# Nanobody mutations against a Nocardia MoaF-related protein

A tryptophan on a β-strand was the bulkiest residue of the site studied here, on a MoaF-related domain-containing protein from Nocardia. The site also held tyrosines, a phenylalanine and a glycine-rich loop ending near a histidine. The binder was a 122-residue nanobody (VHH). All structures and outcomes below were computed by a model, and none has been tested experimentally.

Target sequence (possibly one domain of the protein): MKRISTLVTATAVVALNLAGCSSATAGPETTPYGGHFIAKIDNGVVFDLRFTPDGKQLTYRYLAGGHGEETVDPVIAKVGGQTYLITWFEPKTGFTVSHVENYTDHKVDLTWSYTRPDGTHALDLHTATIETAE

Starting nanobody: QVQLVESGGGLVQAGASLRLSCAASGSDMLIIFSTMGWYRQAPGKQRELVAAIDGGLGDTNYADSVKGRFTISRDRAKNMVYLQMNSLKPEDTAVYYCNFKSELPEDNENSWGQGTQVTVSS

This is the structural model for those sequences.
């Protein structure tokens, strides 16, 4: 009986390898809920971002490009993987800010929407890096 | 670039009040990432900070010599910054300059007005 071996069964081994591979990649998912992040905007502004565990509040604090902090009420939507759309209004600045925060690629795509002193509206598109602050 | 125009200076007696105004204009300045303020230069002295206000969140800073007497404020909609000067002393006699400074690391905008004279007689 040659090794018919069998062989066929050896190829079923592939399934075992796949199972092993999938289990090795599980780690804690990064989410905004209760998160603490540093975002470095492409214009040099740096923010410390702190979300409450329920995601109902975000405190942003200037680390560069400005001073002080403000607590706002974001809306948060998971848009895939570890990527979230996060939008809030800033009463103190009059900005509406939208972030697409990709924690896997450490990237934010974002807009600032505001009214200029002459009453015209502005929309600014920016990018940022984002890292967990510990 | 930002243009700054001061007004409201004059000659007053000690103990009086004045309000300085600074109108800022410029087609492309993002005021939220800036600091505006008032500096003064008395005869024979170097220019010194009097008061500053952050363009974003409105945090203020004052020289010790004016705390409790002077108040900086702004009208974001009109792009105006004000200095309310109360209980004026002869030591407050100086040319007062409005300043606009970008806080953005890659923007070196740092603009000054022409100044307005404040004279406080005893």
């Amino acid at each position: 009986m040659k090794r018919i071996s069998t062989l066929v069964t050896a190829t079923a081994v592939v399934a075992l390898n796949l199972a092993g591979c999938s289990s090795a990649t599980a780690g804690p998912e990064t989410t905004p809920y209760g998160g603490h992040f540093i975002a470095k905007i492409d214009n040099g502004v740096v923010f410390d971002l702190r979300f409450t565990p329920d995601g109902k509040q975000l405190t942003y604090r200037y680390l560069a490009g400005g001073h002080g902090e403000e607590t706002v009420d974001p809306v948060i939507a998971k848009v895939g993987g570890q990527t979230y759309l996060i939008t809030w209004f800033e009463p103190k600045t009059g900005f509406t800010v939208s972030h697409v925060e990709n924690y896997t690629d450490h990237k934010v795509d974002l807009t600032w929407s505001y009214t200029r002193p002459d009453g015209t509206h502005a929309l600014d598109l920016h990018t940022a890096t984002i890292e967990t602050a510990e | 670039q930002v243009q700054l125009v001061e007004s409201g200076g004059g000659l007053v007696q000690a103990g009086a009040s004045l309000r300085l105004s600074c109108a800022a204009s410029g087609s492309d300045m993002l005021i939220i990432f800036s600091t505006m303020g008032w500096y003064r230069q008395a005869p024979g002295k170097q220019r010194e900070l009097v008061a500053a206000i952050d363009g974003g969140l409105g945090d203020t800073n004052y020289a010790d010599s004016v705390k409790g007497r002077f108040t900086i404020s702004r009208d974001r909609a009109k792009n105006m910054v004000y200095l309310q000067m109360n209980s004026l002393k002869p030591e407050d006699t100086a040319v007062y300059y409005c300043n606009f400074k970008s806080e953005l690391p890659e923007d070196n905008e740092n603009s000054w007005g022409q100044g307005t004279q404040v004279t406080v007689s005893s």

Numbering runs sequentially along each chain, without an antibody scheme. Initially, the nanobody's CDR1 lay against a largely aromatic patch that included target Tyr62, Phe95, Trp112 and Tyr114. CDR2 and CDR3 met the target's Gly65–Gly68 loop, and framework Arg76 hydrogen-bonded to the backbone of target Lys92. Each mutant was made from the running best and compared with it.

## 1. F33I

Nanobody Phe33, in CDR1, rested against target Val45, Tyr62 and Trp112. Replacing it with isoleucine was predicted to weaken binding greatly, and the starting design stayed. The mutant could not be placed reliably on the target. Isoleucine is hydrophobic too, but it probably lacked the reach and flat face that suit aromatic neighbours.

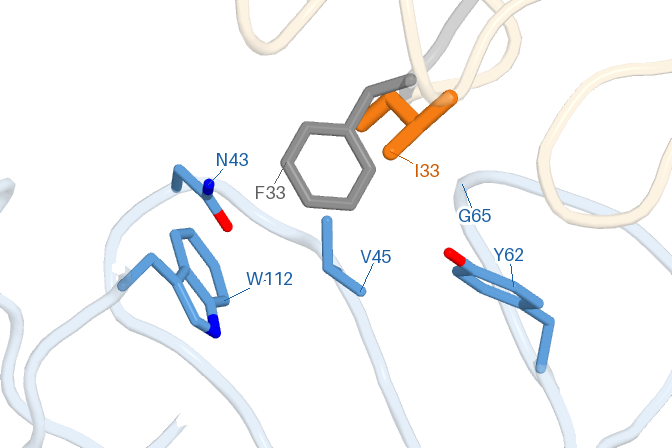
F33I near target Val45, Tyr62 and Trp112, with the old side chain gray, the new one orange and target residues blue. Dashes in these pictures mark polar contacts in a single prediction; the description keeps to bonds found in a majority of the models.

## 2. F33T

This mutant put threonine in place of the same ring, among target Val45, Tyr62 and Trp112. It ranked far worse and was dropped. No dependable binding mode emerged. A short side chain with a hydroxyl would likely leave this hydrophobic patch poorly covered.

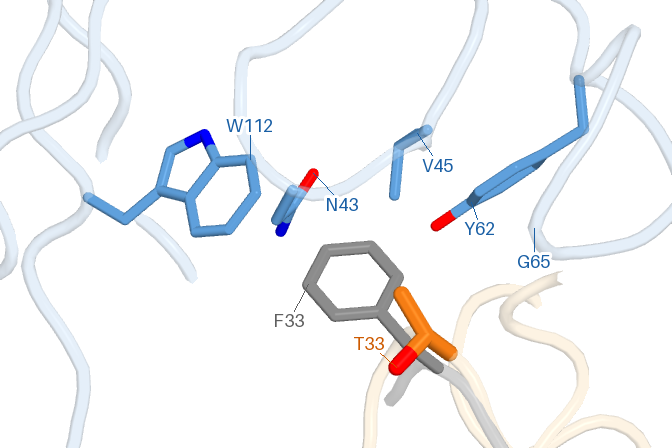
F33T beside target Val45, Tyr62 and Trp112.

## 3. L57V

Leu57, in CDR2, spread across target Tyr60, Tyr62, Gly68, Glu69, Glu70 and Lys92. With valine there, predicted affinity rose, and L57V became the running best.

Val57 touched only target Tyr60, Gly68 and Glu69. However, framework Arg74 gained a hydrogen bond to the target's Lys92 backbone, and CDR3 Glu103 reached target Gly66. The shorter side chain may have let the nanobody settle closer.

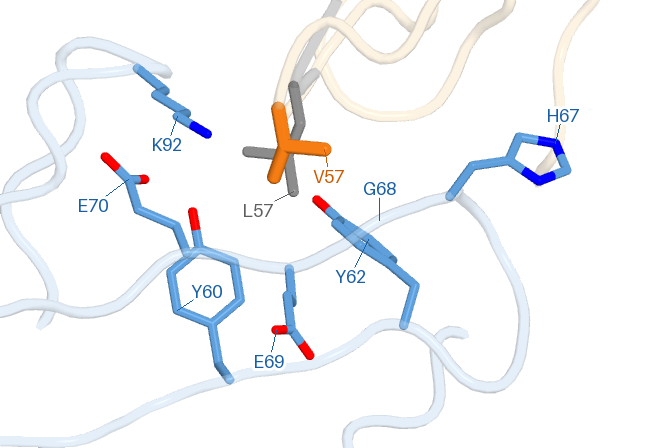
L57V among target Tyr60, Tyr62, Gly68, Glu69, Glu70 and Lys92.

## 4. G56A

CDR2 Gly56, which only grazed target Tyr62, Lys92 and Thr93, became alanine. The mutation was expected to hurt and was not kept.

The new methyl met target Tyr62. In CDR1, Asp28 gained contact with target Arg116 and Pro117, and Met29 with target Tyr114, while Ile32 left target Thr93. These shifts did not clearly explain the decline.

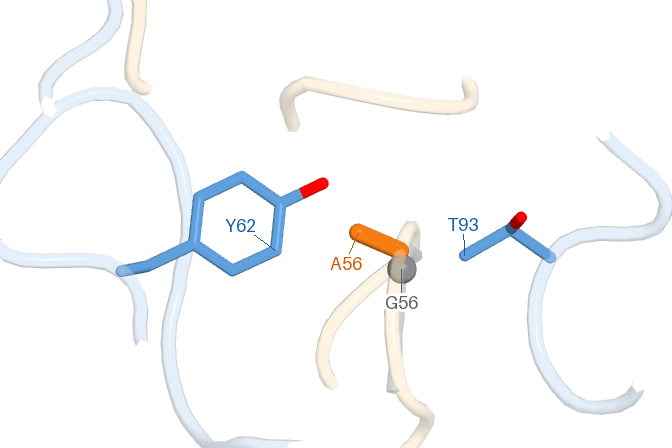
G56A next to target Tyr62 and Thr93.

## 5. V57F

Phenylalanine replaced Val57, which sat on target Tyr60, Gly68 and Glu69. Predicted affinity fell sharply, so valine stayed.

The ring added contacts with target Tyr62, His67, Lys92 and Thr93. Meanwhile nanobody Asp54, Arg74 and Arg76 lost their hydrogen bonds to the backbone of target His67, Lys92 and Thr93, respectively. Its bulk probably wedged these partners apart, at a cost the extra packing could not repay.

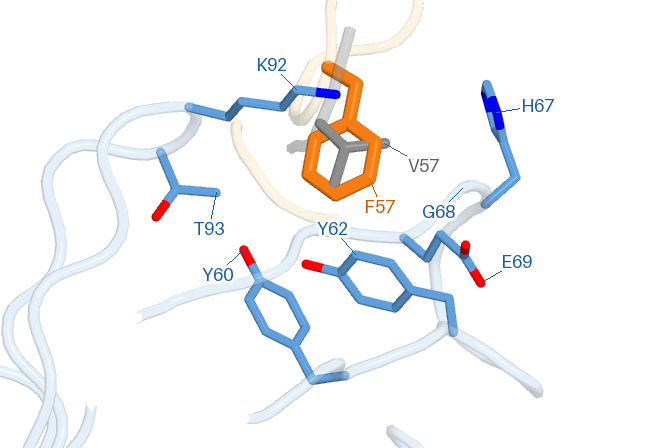
V57F among target Tyr60, Tyr62, His67, Gly68, Glu69, Lys92 and Thr93.

## 6. F33M

Methionine was tried at Phe33, the CDR1 contact for target Val45, Tyr62 and Trp112. The mutant ranked far below the running best and was set aside.

Met33 still reached target Val45 and Trp112 but lost Tyr62, and CDR3 Leu104 picked up target Asn43. A long, flexible chain apparently could not span the patch as the ring had.

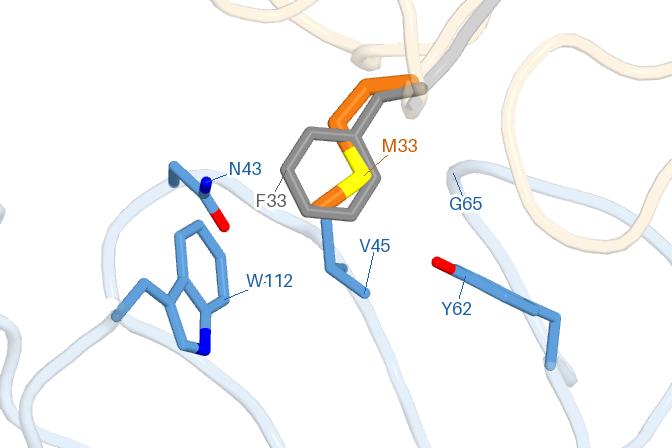
F33M with target Asn43, Val45, Tyr62 and Trp112.

## 7. D59H

Asp59, in CDR2, made only a glancing contact with target Gly68. Histidine here was predicted to weaken binding substantially and was not carried forward.

His59 lay against target His67 and Gly68, so the contacts offered no obvious reason. The ring may have crowded that loop, or the lost negative charge may have mattered.

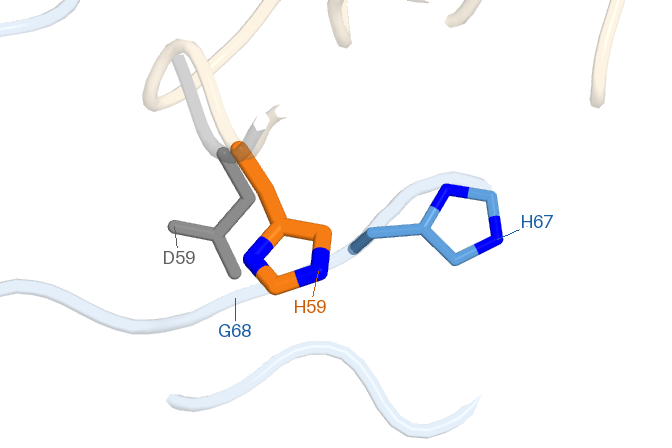
D59H beside target His67 and Gly68.

## 8. I32L

CDR1 Ile32, lying against target Thr93 and Phe95, was exchanged for leucine. Predicted affinity was essentially unchanged, and the running best kept isoleucine. Leu32 touched the same residues, suggesting that either isomer could cover this spot in this pose.

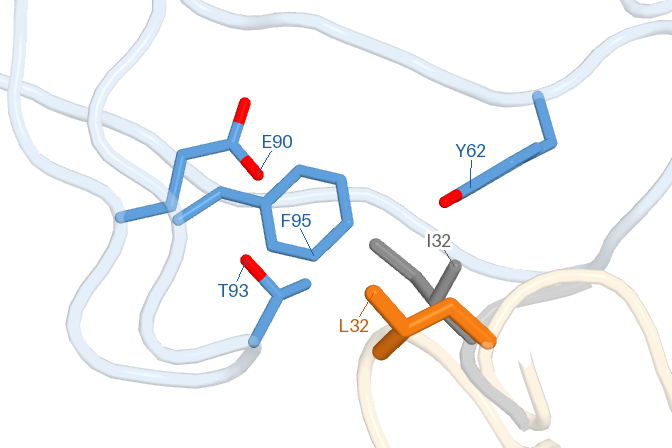
I32L near target Thr93 and Phe95.

## 9. G55M

Gly55, in CDR2, had no consistent contact with the target. Mutating it to methionine was expected to help, and the new running best carried G55M with L57V.

Met55 made no lasting contact either, and nanobody Ile32 lost its packing on target Thr93. The contacts did not account for the gain. One possibility is that replacing a flexible glycine steadied CDR2.

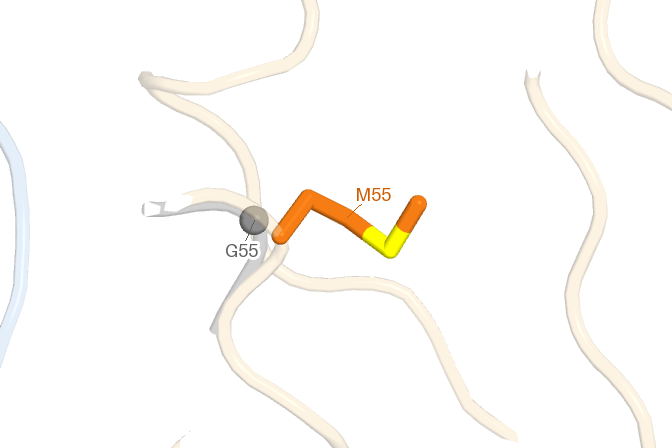
G55M, with no target residue close enough to be drawn.

## 10. F33I

Isoleucine was tested again, now alongside Met55 and Val57, where Phe33 still met target Val45, Tyr62 and Trp112. It ranked much worse, and phenylalanine remained.

This time Ile33 could be placed, touching target Val45, Gly65 and Trp112. Like methionine, it missed target Tyr62, which suggested that the ring served to bridge the tyrosine and tryptophan.

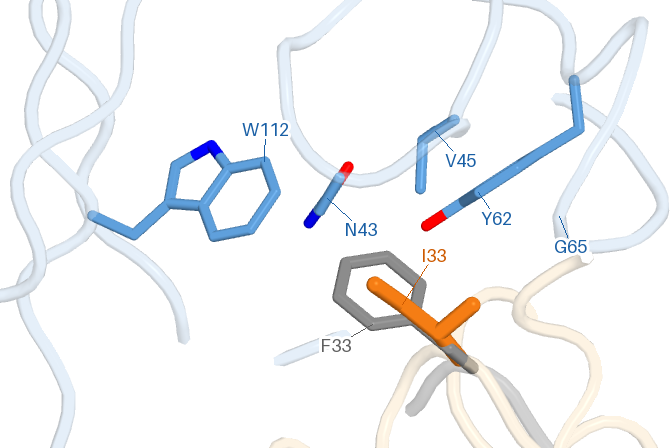
F33I with target Val45, Tyr62, Gly65 and Trp112.

## 11. G56E

Glutamate replaced Gly56, which now brushed only target Lys92 and Thr93. This was expected to hurt badly, and the mutant was discarded. Its position on the target was uncertain. A long, charged side chain may have been too big for the space by target Tyr62, and target Glu90 may have repelled it.

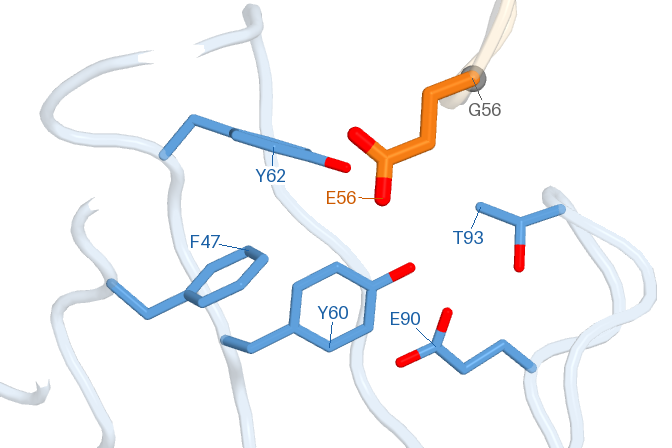
G56E laid onto the earlier design's pose, near target Tyr60, Tyr62, Glu90 and Thr93.

## 12. E103R

CDR3 Glu103 lay along target Gly65, Gly66 and His67, with a backbone-to-backbone hydrogen bond to Gly65 and another hydrogen bond to His67. With arginine in its place, predicted affinity dropped steeply, so glutamate was retained.

The model found no trustworthy pose. Arginine is longer, oppositely charged and a hydrogen-bond donor, so it probably could not take over the glutamate's pairing with the target histidine.

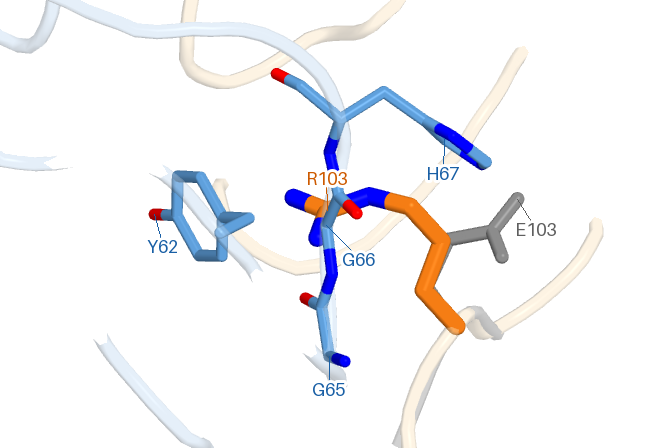
E103R laid onto the earlier design's pose, by target Gly65, Gly66 and His67.

## 13. F33V

Valine took the place of Phe33 against target Val45, Tyr62 and Trp112. A large loss of binding strength was predicted, leaving the running best as it was. The mutant had no well-defined placement. Smaller even than isoleucine, valine presumably left more of the patch uncovered.

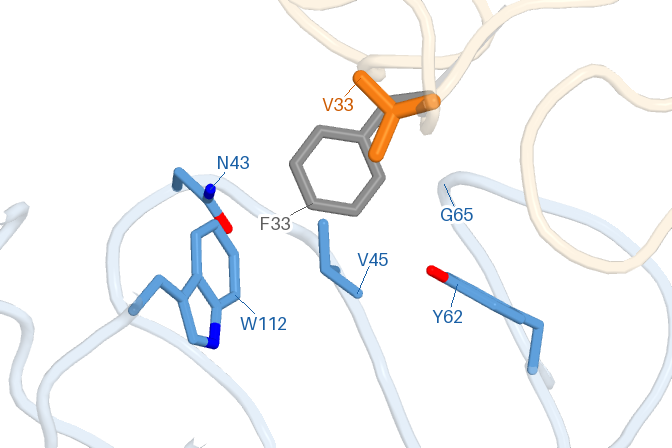
F33V facing target Val45, Tyr62 and Trp112.

## 14. G56A

Alanine was retried at Gly56, which lightly touched target Lys92 and Thr93, this time next to Met55. The mutation was predicted to strengthen binding and joined L57V and G55M in the running best.

Ala56 again met target Tyr62. In CDR1, Asp28 packed against target Tyr114 and Arg116 and formed a salt bridge with the arginine, while Leu30 left target Phe95, Trp112 and Tyr114.

Only G55M distinguished this design from mutant 4, so alanine's effect seemed to depend on its neighbour. Together they may have shaped CDR2 in a way that allowed the salt bridge, which had not appeared before.

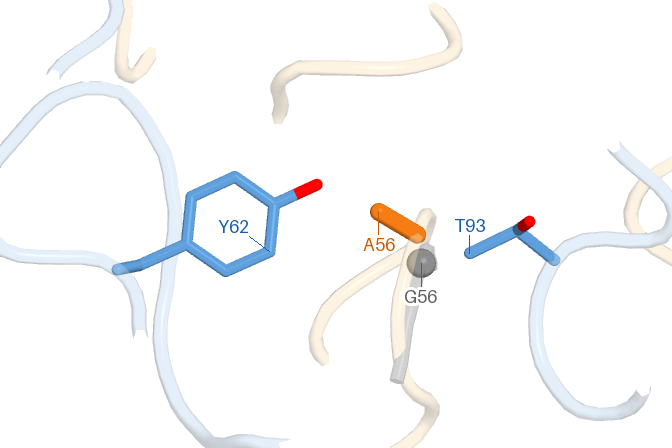
G56A beside target Tyr62 and Thr93.

## 15. I32L

Leucine was tried again at Ile32, which now contacted target Phe95 and Tyr114. The mutant ranked worse and was not adopted.

Leu32 kept target Phe95 but lost Tyr114. Branching probably mattered once that tyrosine was within reach, whereas the earlier pose had accepted either isomer.

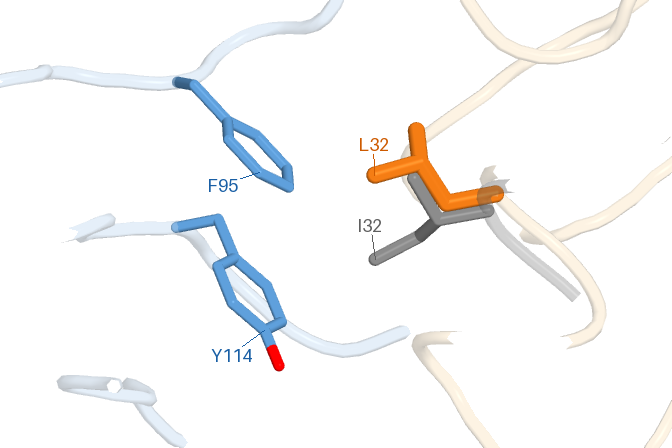
I32L with target Phe95 and Tyr114.

## 16. L104R

Leu104, in CDR3, skimmed target Asn43, Val45 and Gly65. Arginine there was predicted to weaken binding severely, and leucine stayed.

No reliable complex was obtained, and leucine's faint contacts did little to explain this. A bulky charge may have fitted poorly near target Val45, or altered the loop that held Glu103.

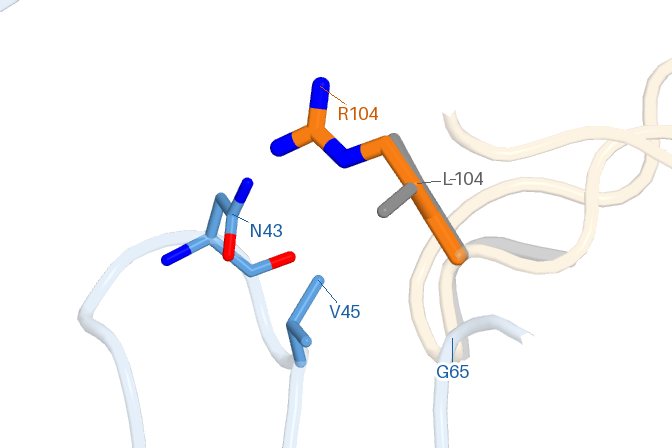
L104R laid onto the earlier design's pose, near target Asn43, Val45 and Gly65.

## The overall best design

Mutant 14, carrying G55M, G56A and L57V, was the overall best. It ranked far better than the start, and its interface was predicted with confidence.

Final nanobody: QVQLVESGGGLVQAGASLRLSCAASGSDMLIIFSTMGWYRQAPGKQRELVAAIDMAVGDTNYADSVKGRFTISRDRAKNMVYLQMNSLKPEDTAVYYCNFKSELPEDNENSWGQGTQVTVSS

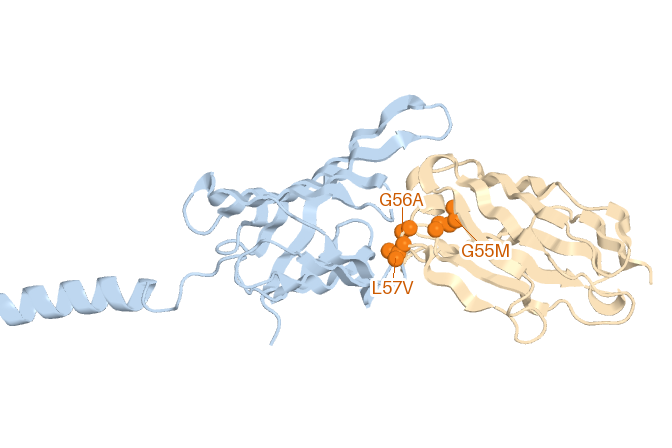
The final complex, with the target pale blue, the nanobody pale orange and side chains that differ from the start as orange spheres.

## What this target wants from a binder

The predictions favored phenylalanine at nanobody position 33, spanning target Val45, Tyr62 and Trp112. Isoleucine, valine, threonine and methionine all ranked far worse, and other aromatics were untested. Isoleucine was preferred at 32 once it could reach both target Phe95 and Tyr114.

In CDR2, they favored compact side chains facing target Tyr62: valine at 57, and alanine at 56 provided methionine occupied 55. In CDR3, they favored keeping Glu103 against the target's Gly65–His67 stretch.

Several unmutated nanobody residues also supported the modelled interface, although their individual worth was not tested. Asp28 paired with target Arg116, and Met29 covered target Trp112 and Tyr114. Asp54, Arg74 and Arg76 hydrogen-bonded to the target backbone at His67, Lys92, and Thr93 and Thr115, respectively.

The predictions argued against glutamate at 56, phenylalanine at 57, histidine at 59 and arginine at 103 or 104. Extra packing was not favored when it came at the expense of hydrogen bonds to the target's backbone.